# A nanobody interface with F420H(2)-dependent biliverdin reductase

An arginine in a loop of the target, F420H(2)-dependent biliverdin reductase, stood out in the modelled binding site. It paired its backbone with the nanobody's CDR3, supported a binder phenylalanine and lay close to the like charge of a binder lysine.

Target sequence: MDAGEQHDADDEFVRFWQERRVCFLSTRRADGTPHLVPVGVTYDHATRNARVITSRDTAKARNVRRAAGAVVAVGQVDGRRWSTLEGVATVRDDAGAVRDAETRYAARYRQPRANPERVVIEIDVRRFLGTVRPSERRPGA

Starting nanobody: QLQLVESGGGLVQAGGSMRLSCAASRNVALYSMGWHRQAPGKQRELVAKIYAEDIYYADSVKGRFTISRDNTKNTVYLQMNSLKVEDTAVYYCAASELDDDFDYWGQGTQVTVSS

Structure prediction before any mutation:
Amino acid sequence: MDAGEQHDADDEFVRFWQERRVCFLSTRRADGTPHLVPVGVTYDHATRNARVITSRDTAKARNVRRAAGAVVAVGQVDGRRWSTLEGVATVRDDAGAVRDAETRYAARYRQPRANPERVVIEIDVRRFLGTVRPSERRPGA
Amino acid sequence: QLQLVESGGGLVQAGGSMRLSCAASRNVALYSMGWHRQAPGKQRELVAKIYAEDIYYADSVKGRFTISRDNTKNTVYLQMNSLKVEDTAVYYCAASELDDDFDYWGQGTQVTVSS
Repeated sequence: MDAGEQHDADDEFVRFWQERRVCFLSTRRADGTPHLVPVGVTYDHATRNARVITSRDTAKARNVRRAAGAVVAVGQVDGRRWSTLEGVATVRDDAGAVRDAETRYAARYRQPRANPERVVIEIDVRRFLGTVRPSERRPGA
Repeated sequence: QLQLVESGGGLVQAGGSMRLSCAASRNVALYSMGWHRQAPGKQRELVAKIYAEDIYYADSVKGRFTISRDNTKNTVYLQMNSLKVEDTAVYYCAASELDDDFDYWGQGTQVTVSS
């Protein structure tokens, strides 16, 4: 793939994750079964971090917190366009991380309600799937 | 687009019970649904919220209020038991496609708890 096609693919990928759209978050329950619910997602390609804001006692937050290195995925679809980000998640509750996530959420969606229970699920993105993905052409093994 | 209409408010004696209903104009099964209240001179506060299997209650109403939904009727309920004068407020139904904001609001229903 030449440099022009790599640039166009990266621009499309970044734009797709900036467009306002409800996404899904997949986490694993304690019994190993999947948990899949609608969420807002913000993604920063420069750092390869995705963020999901939630409350500290939600099922999704408990699922991530249960084990170090929780493997998760977030995804969105729009007709033939779809993108999945796979990675490893942690739950952060420090005021700086929460405020940063809220600011990013507001840019993609809207100002979130005040929530003293808010935490952020931060995802270190390791793999990209979909018809919309960054220009890196070497898929993971 | 989405319209929310609250009903069930009115006057009730302290210690009594009341059930509020919120009828949605279309399917809201995938929405976060919540009840807020605003007492005279105070800011609006989230009282209860239901989203998928997750339910939230404000500390002031835990154990006394129950939120539930009937997706076949596109309706969300707030059962209020052991009512206190401090529960007197206008109660608003709210909805959102996402867990952490609210896009749509009803016009509210008055709940008055007399001593």

That arginine was Arg113, with each chain numbered sequentially rather than by an antibody scheme. Each round tested substitutions against the parent sequence, meaning the best design up to that point. All structures and binding outcomes were computer predictions of the interface, not measurements.

## The hydrophobic patch and the CDR2 edge

In round 1, with L98F+D103R, predicted binding suffered badly. Binder Leu98 had rested against a largely hydrophobic patch formed by target Val22, Val39, Gly40, Tyr105 and Tyr109, while binder Asp103 had made a salt bridge with target Arg110. The variant could not be placed reliably on the target. Added bulk, charge reversal or both might have been responsible.

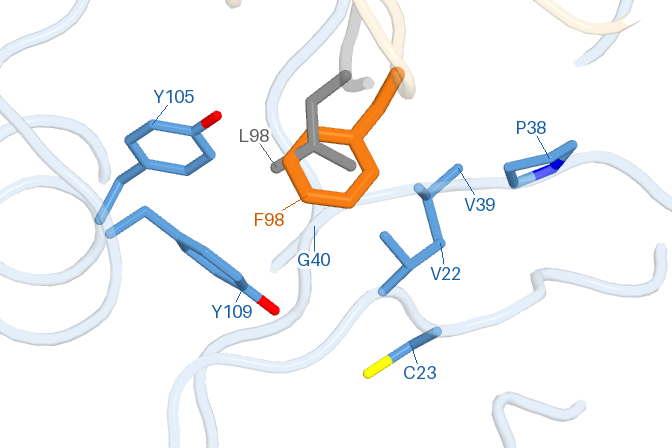
L98F is shown with the old side chain in gray, the new one in orange and target residues, including Val22, Val39, Tyr105 and Tyr109, in blue. The close-ups each come from a single predicted structure, whose polar contacts are dashed; a bond that most other predictions lack is treated as absent in the text.

Incorporating L98F alone in round 2 sharply reduced predicted affinity. Leucine's packing again gave way to an uncertain binding position, so this substitution was harmful even with binder Asp103 intact. Both side chains are hydrophobic, which suggested that the patch was sensitive to shape: a flat, rigid ring cannot fill space the way branched leucine does.

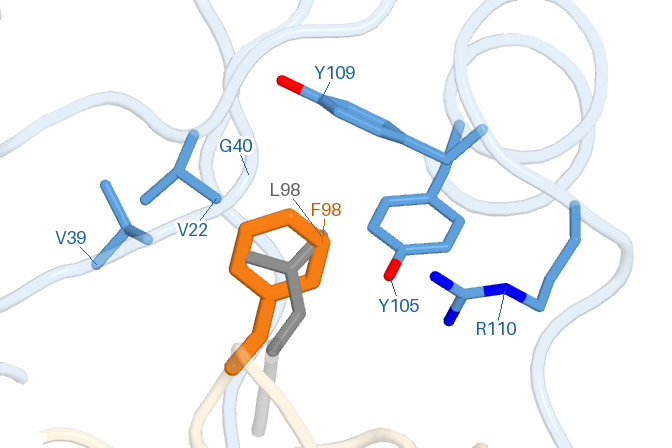
L98F is shown among target Val22, Val39, Gly40, Tyr105, Tyr109 and Arg110.

When D54G was made in round 3, binding was predicted to be much poorer. Binder Asp54 in CDR2 had leaned on target Thr58 and hydrogen-bonded to the backbone of target Ala59, whereas the variant yielded no trustworthy complex. Glycine has no side chain to make those contacts, and its flexibility may also have loosened the loop.

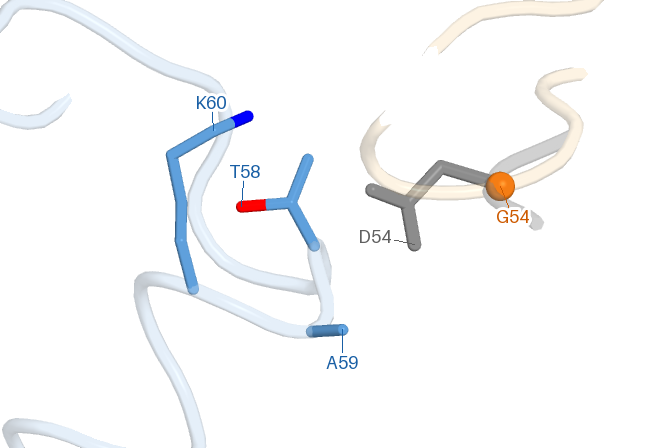
D54G is laid onto the parent's pose beside target Thr58, Ala59 and Lys60.

## CDR3 and the surface beneath it

For the D100I variant in round 4, binding was expected to be weaker than that of the parent sequence. Binder Asp100 had touched target Ile53, formed a salt bridge with Arg118 and shared a main-chain hydrogen bond with Arg113. Isoleucine kept the Ile53 and Arg113 contacts and added packing against target Tyr105 and Pro112. However, the salt bridge disappeared, and binder Glu97 lost touch with target Val22. The extra nonpolar contact apparently did not repay the loss of charge pairing.

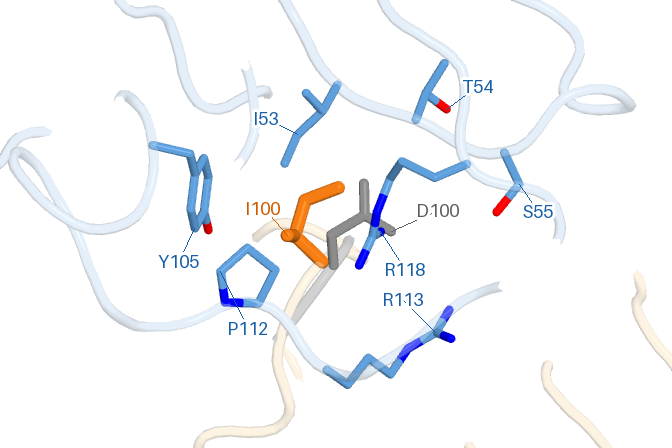
D100I is shown with target Ile53, Tyr105, Pro112, Arg113 and Arg118.

As for L98Y in round 5, modelled binding deteriorated greatly. No dependable arrangement replaced leucine's fit against the hydrophobic patch. Tyrosine probably posed the same shape problem as phenylalanine, with a hydroxyl to accommodate as well. The starting design remained the parent sequence.

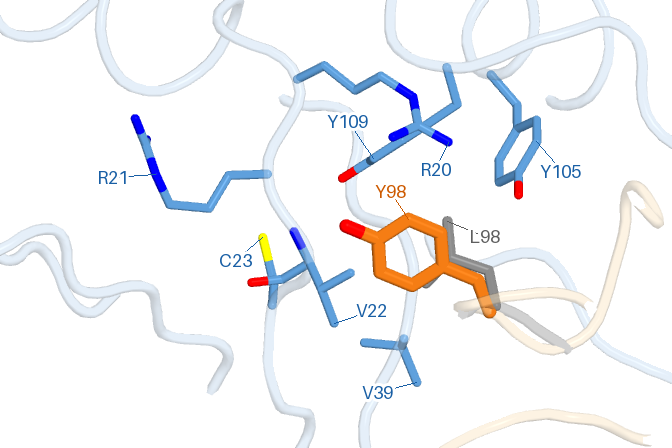
L98Y is laid onto the parent's pose near target Arg20, Val22, Val39, Tyr105 and Tyr109.

Incorporating D100E+D101L in round 6 boosted predicted affinity, and this variant became the parent sequence. Binder Glu100 retained the aspartate's contacts and added packing on target Thr54, a salt bridge with Arg113 and a hydrogen bond to Asn115. Its extra methylene plausibly brought the same charge within reach of more partners.

Binder Leu101 exchanged the aspartate's hydrogen bond to target Tyr105 for packing against that residue, while staying against target Arg110. A tyrosine ring and an arginine's carbon chain both offer surface suited to leucine. Because the substitutions arrived together, this round could not divide the credit.

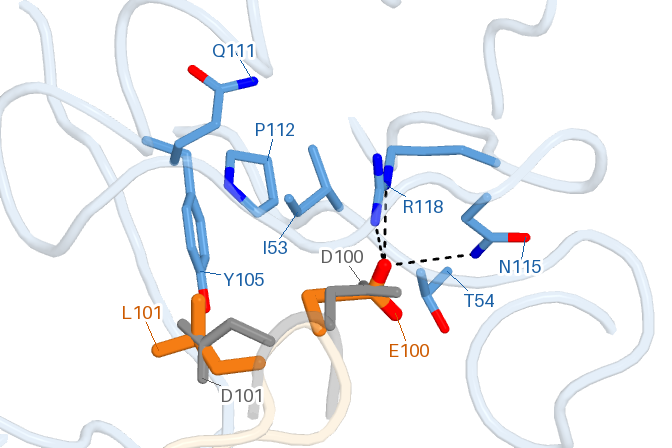
D100E+D101L is shown with target Ile53, Thr54, Tyr105, Asn115 and Arg118.

When L98Y was made on this new background in round 7, binding was predicted to be far poorer. Binder Leu98 had been sitting against target Val22, Val39, Gly40 and Tyr109, and the tyrosine variant had no well-defined pose. The nearby CDR3 substitutions had apparently made no room for a ring.

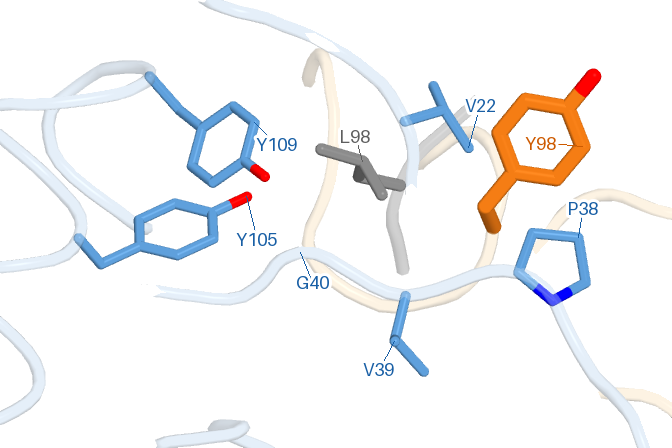
L98Y is shown among target Val22, Pro38, Val39, Gly40, Tyr105 and Tyr109.

For the L98W variant in round 8, expected binding was much weaker than the parent's. The complex was too uncertain to show what replaced leucine's contacts. Tryptophan has the largest side chain, so the result agreed with the inference that this patch tolerated aromatic bulk poorly.

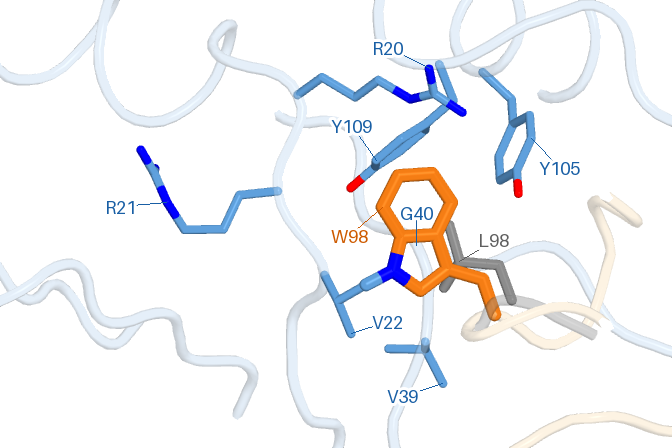
L98W is shown near target Arg20, Arg21, Val22, Val39, Tyr105 and Tyr109.

With D99E in round 9, predicted binding improved, and the substitution was carried forward. Binder Asp99 had paired with target Lys60 in the starting design, but in the current parent it made only a backbone hydrogen bond to target Arg113. Glutamate kept that bond, formed the Lys60 salt bridge, and both packed against and hydrogen-bonded to target Thr54. The longer acid seemed to span a gap that aspartate no longer crossed.

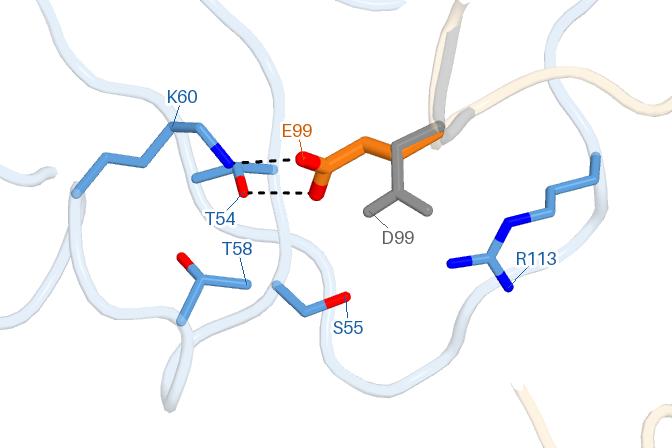
D99E is shown with target Thr54, Ser55, Thr58, Lys60 and Arg113.

Incorporating D54S+L98D in round 10 greatly reduced computed affinity. Binder Asp54 had engaged target Thr58 and Ala59, and binder Leu98 had covered the hydrophobic patch, but the variant could not be positioned with any certainty. Burying a carboxylate against valines is generally costly, and serine might have been too short to replace aspartate. Neither explanation was tested separately.

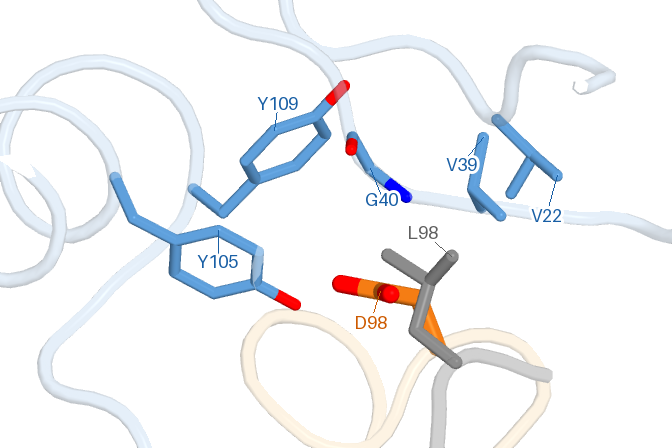
L98D is laid onto the parent's pose among target Val22, Val39, Gly40, Tyr105 and Tyr109.

## Around the target's Tyr105, Tyr109 and Arg110

When S32A+L101S was introduced in round 11, binding was predicted to be poorer. Binder position 32 in CDR1 had no consistent target contact before or after. At binder position 101, serine still touched target Arg110 but replaced leucine's packing on Tyr105 with a hydrogen bond. Lost nonpolar contact was the more visible explanation, although an indirect effect of S32A could not be excluded.

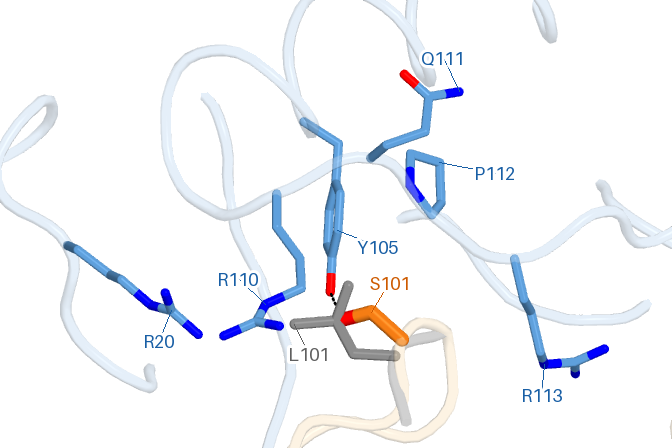
L101S is shown with target Tyr105, Arg110, Gln111, Pro112 and Arg113.

For the D103E variant in round 12, binding was expected to be on par with that of the parent sequence, which was retained. Binder Asp103 had by then formed salt bridges with target Arg20 and Arg110, whereas glutamate paired only with Arg20. The contacts did not explain why the loss cost so little, though exposed salt bridges often contribute only modestly.

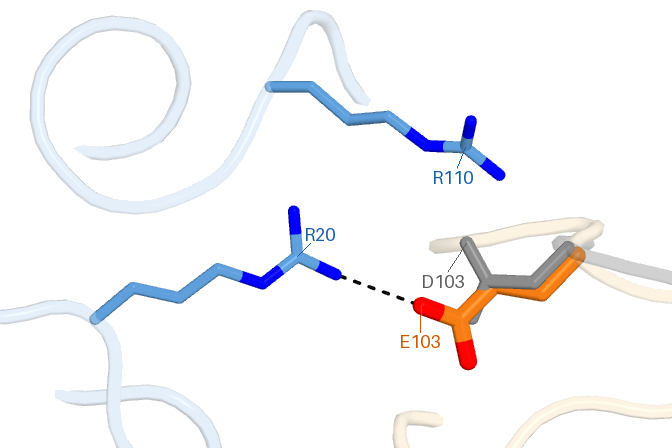
D103E is shown beside target Arg20 and Arg110.

In the case of L98F in round 13, predicted binding suffered severely. This time the new contacts could be read: phenylalanine kept target Val22 and Tyr109 and picked up Arg21, but left Val39 and Gly40. Binder Glu99 also lost its backbone hydrogen bond to target Arg113. The ring appeared to sit away from leucine's place and disturb its neighbor in the loop.

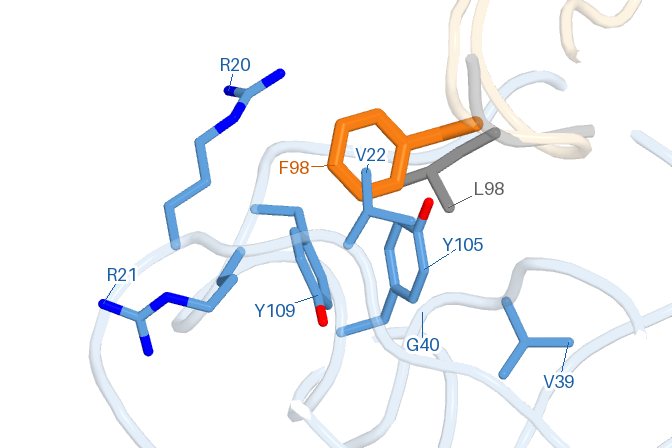
L98F is shown among target Arg21, Val22, Val39, Gly40 and Tyr109.

## CDR2 contacts and the target's Arg113 loop

Incorporating E53M in round 14 reduced modelled affinity. Binder Glu53 had hydrogen-bonded to target His35 and rested on Ala59, while methionine found no lasting contact. Methionine is similar in length but a poor hydrogen-bond partner, suggesting that the polar tip had held this side chain in place.

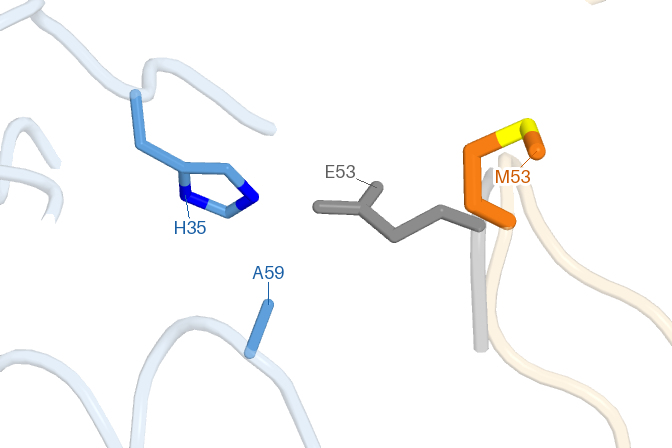
E53M is shown beside target His35 and Ala59.

When F102W was made in round 15, binding was predicted to be comparable, and the parent sequence kept Phe102. Both residues made a backbone hydrogen bond to target Arg110 and lay against Arg113. Aromatic faces suit arginine, but the larger ring found no additional partner.

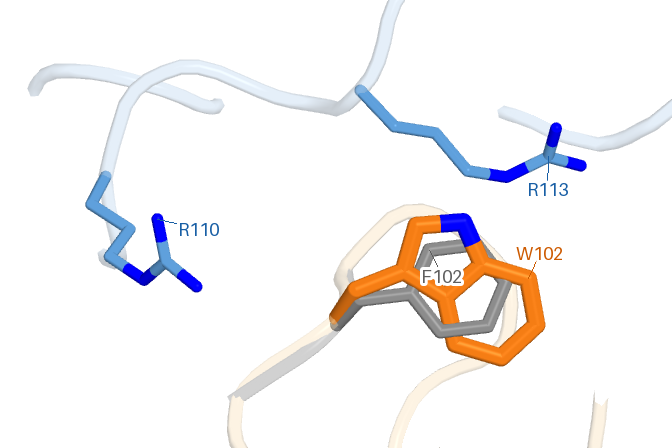
F102W is shown beside target Arg110 and Arg113.

For the Y51F variant in round 16, expected binding was stronger than the parent's, and the substitution was kept. Binder Tyr51 had hydrogen-bonded to the backbone of target Pro38, whereas phenylalanine packed against that proline. A hydroxyl must shed water to enter an interface, so its bond may have been worth less than nonpolar contact between the rings.

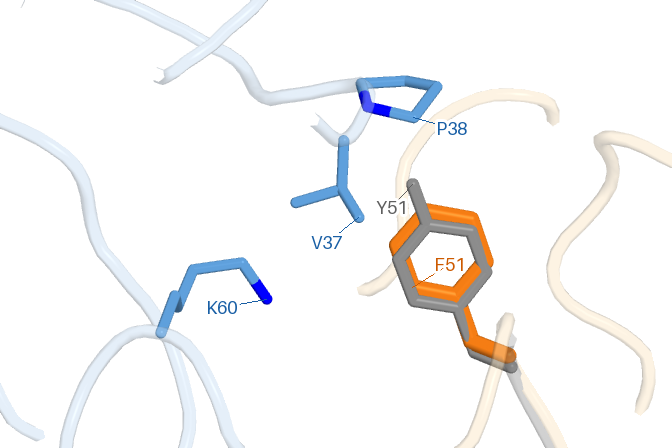
Y51F is shown with target Val37, Pro38 and Lys60.

With E100D in round 17, predicted binding fell steeply, so Glu100 stayed. Aspartate preserved the salt bridges with target Arg113 and Arg118 and the main-chain bond to Arg113, and it packed against Arg118. However, it lost glutamate's contacts with target Ile53, Thr54 and Asn115. Elsewhere, binder Lys49, Glu97 and Leu98 stopped packing against target Arg113, Val22 and Val39, respectively.

This reversal isolated the value of Glu100 in this background. The shorter acid may have kept its charge partners only by shifting the surrounding interface.

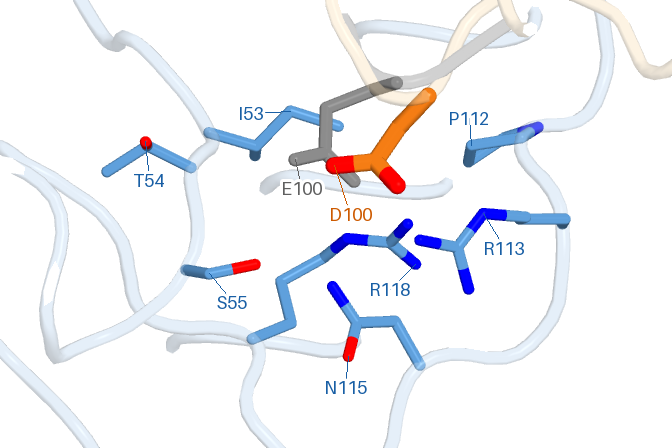
E100D is shown with target Ile53, Thr54, Arg113, Asn115 and Arg118.

## The whole interface

The best design carried Y51F+D99E+D100E+D101L and was predicted to bind far better than the starting nanobody, with a confidently modelled interface.

Final sequence: QLQLVESGGGLVQAGGSMRLSCAASRNVALYSMGWHRQAPGKQRELVAKIFAEDIYYADSVKGRFTISRDNTKNTVYLQMNSLKVEDTAVYYCAASELEELFDYWGQGTQVTVSS

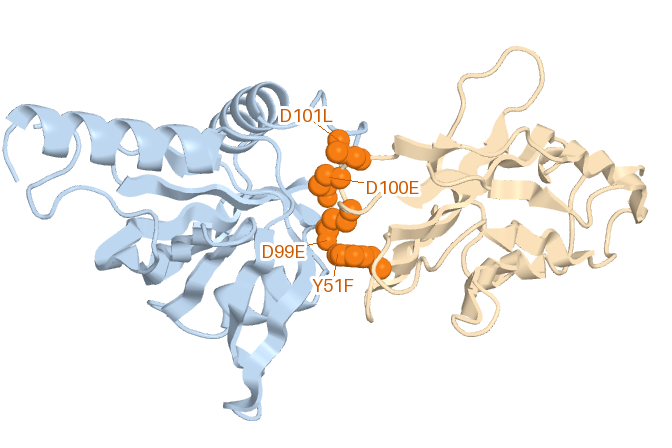
The final complex is shown with the target in pale blue, the binder in pale orange and the side chains that differ from the start as orange spheres.

The predictions favored a CDR3 that combined aliphatic packing with long acidic side chains. Binder Leu98 suited the patch around target Val22, Val39, Gly40 and Tyr109. Binder Glu99 reached target Thr54 and Lys60, while Glu100 linked the target's Ile53 and Thr54 to its Arg113, Asn115 and Arg118. Leucine was the apparent preference at binder position 101, though it was never tested alone. Position 102 accepted phenylalanine or tryptophan, and position 103 accepted either acid.

In CDR2, the predictions favored Phe51 against target Pro38, with hydrogen-bonding acids at binder positions 53 and 54 facing target His35 and the Ala59 backbone. They argued against methionine at binder position 53, glycine at 54, a shorter or uncharged side chain at 100 and, most consistently, an aromatic ring at 98.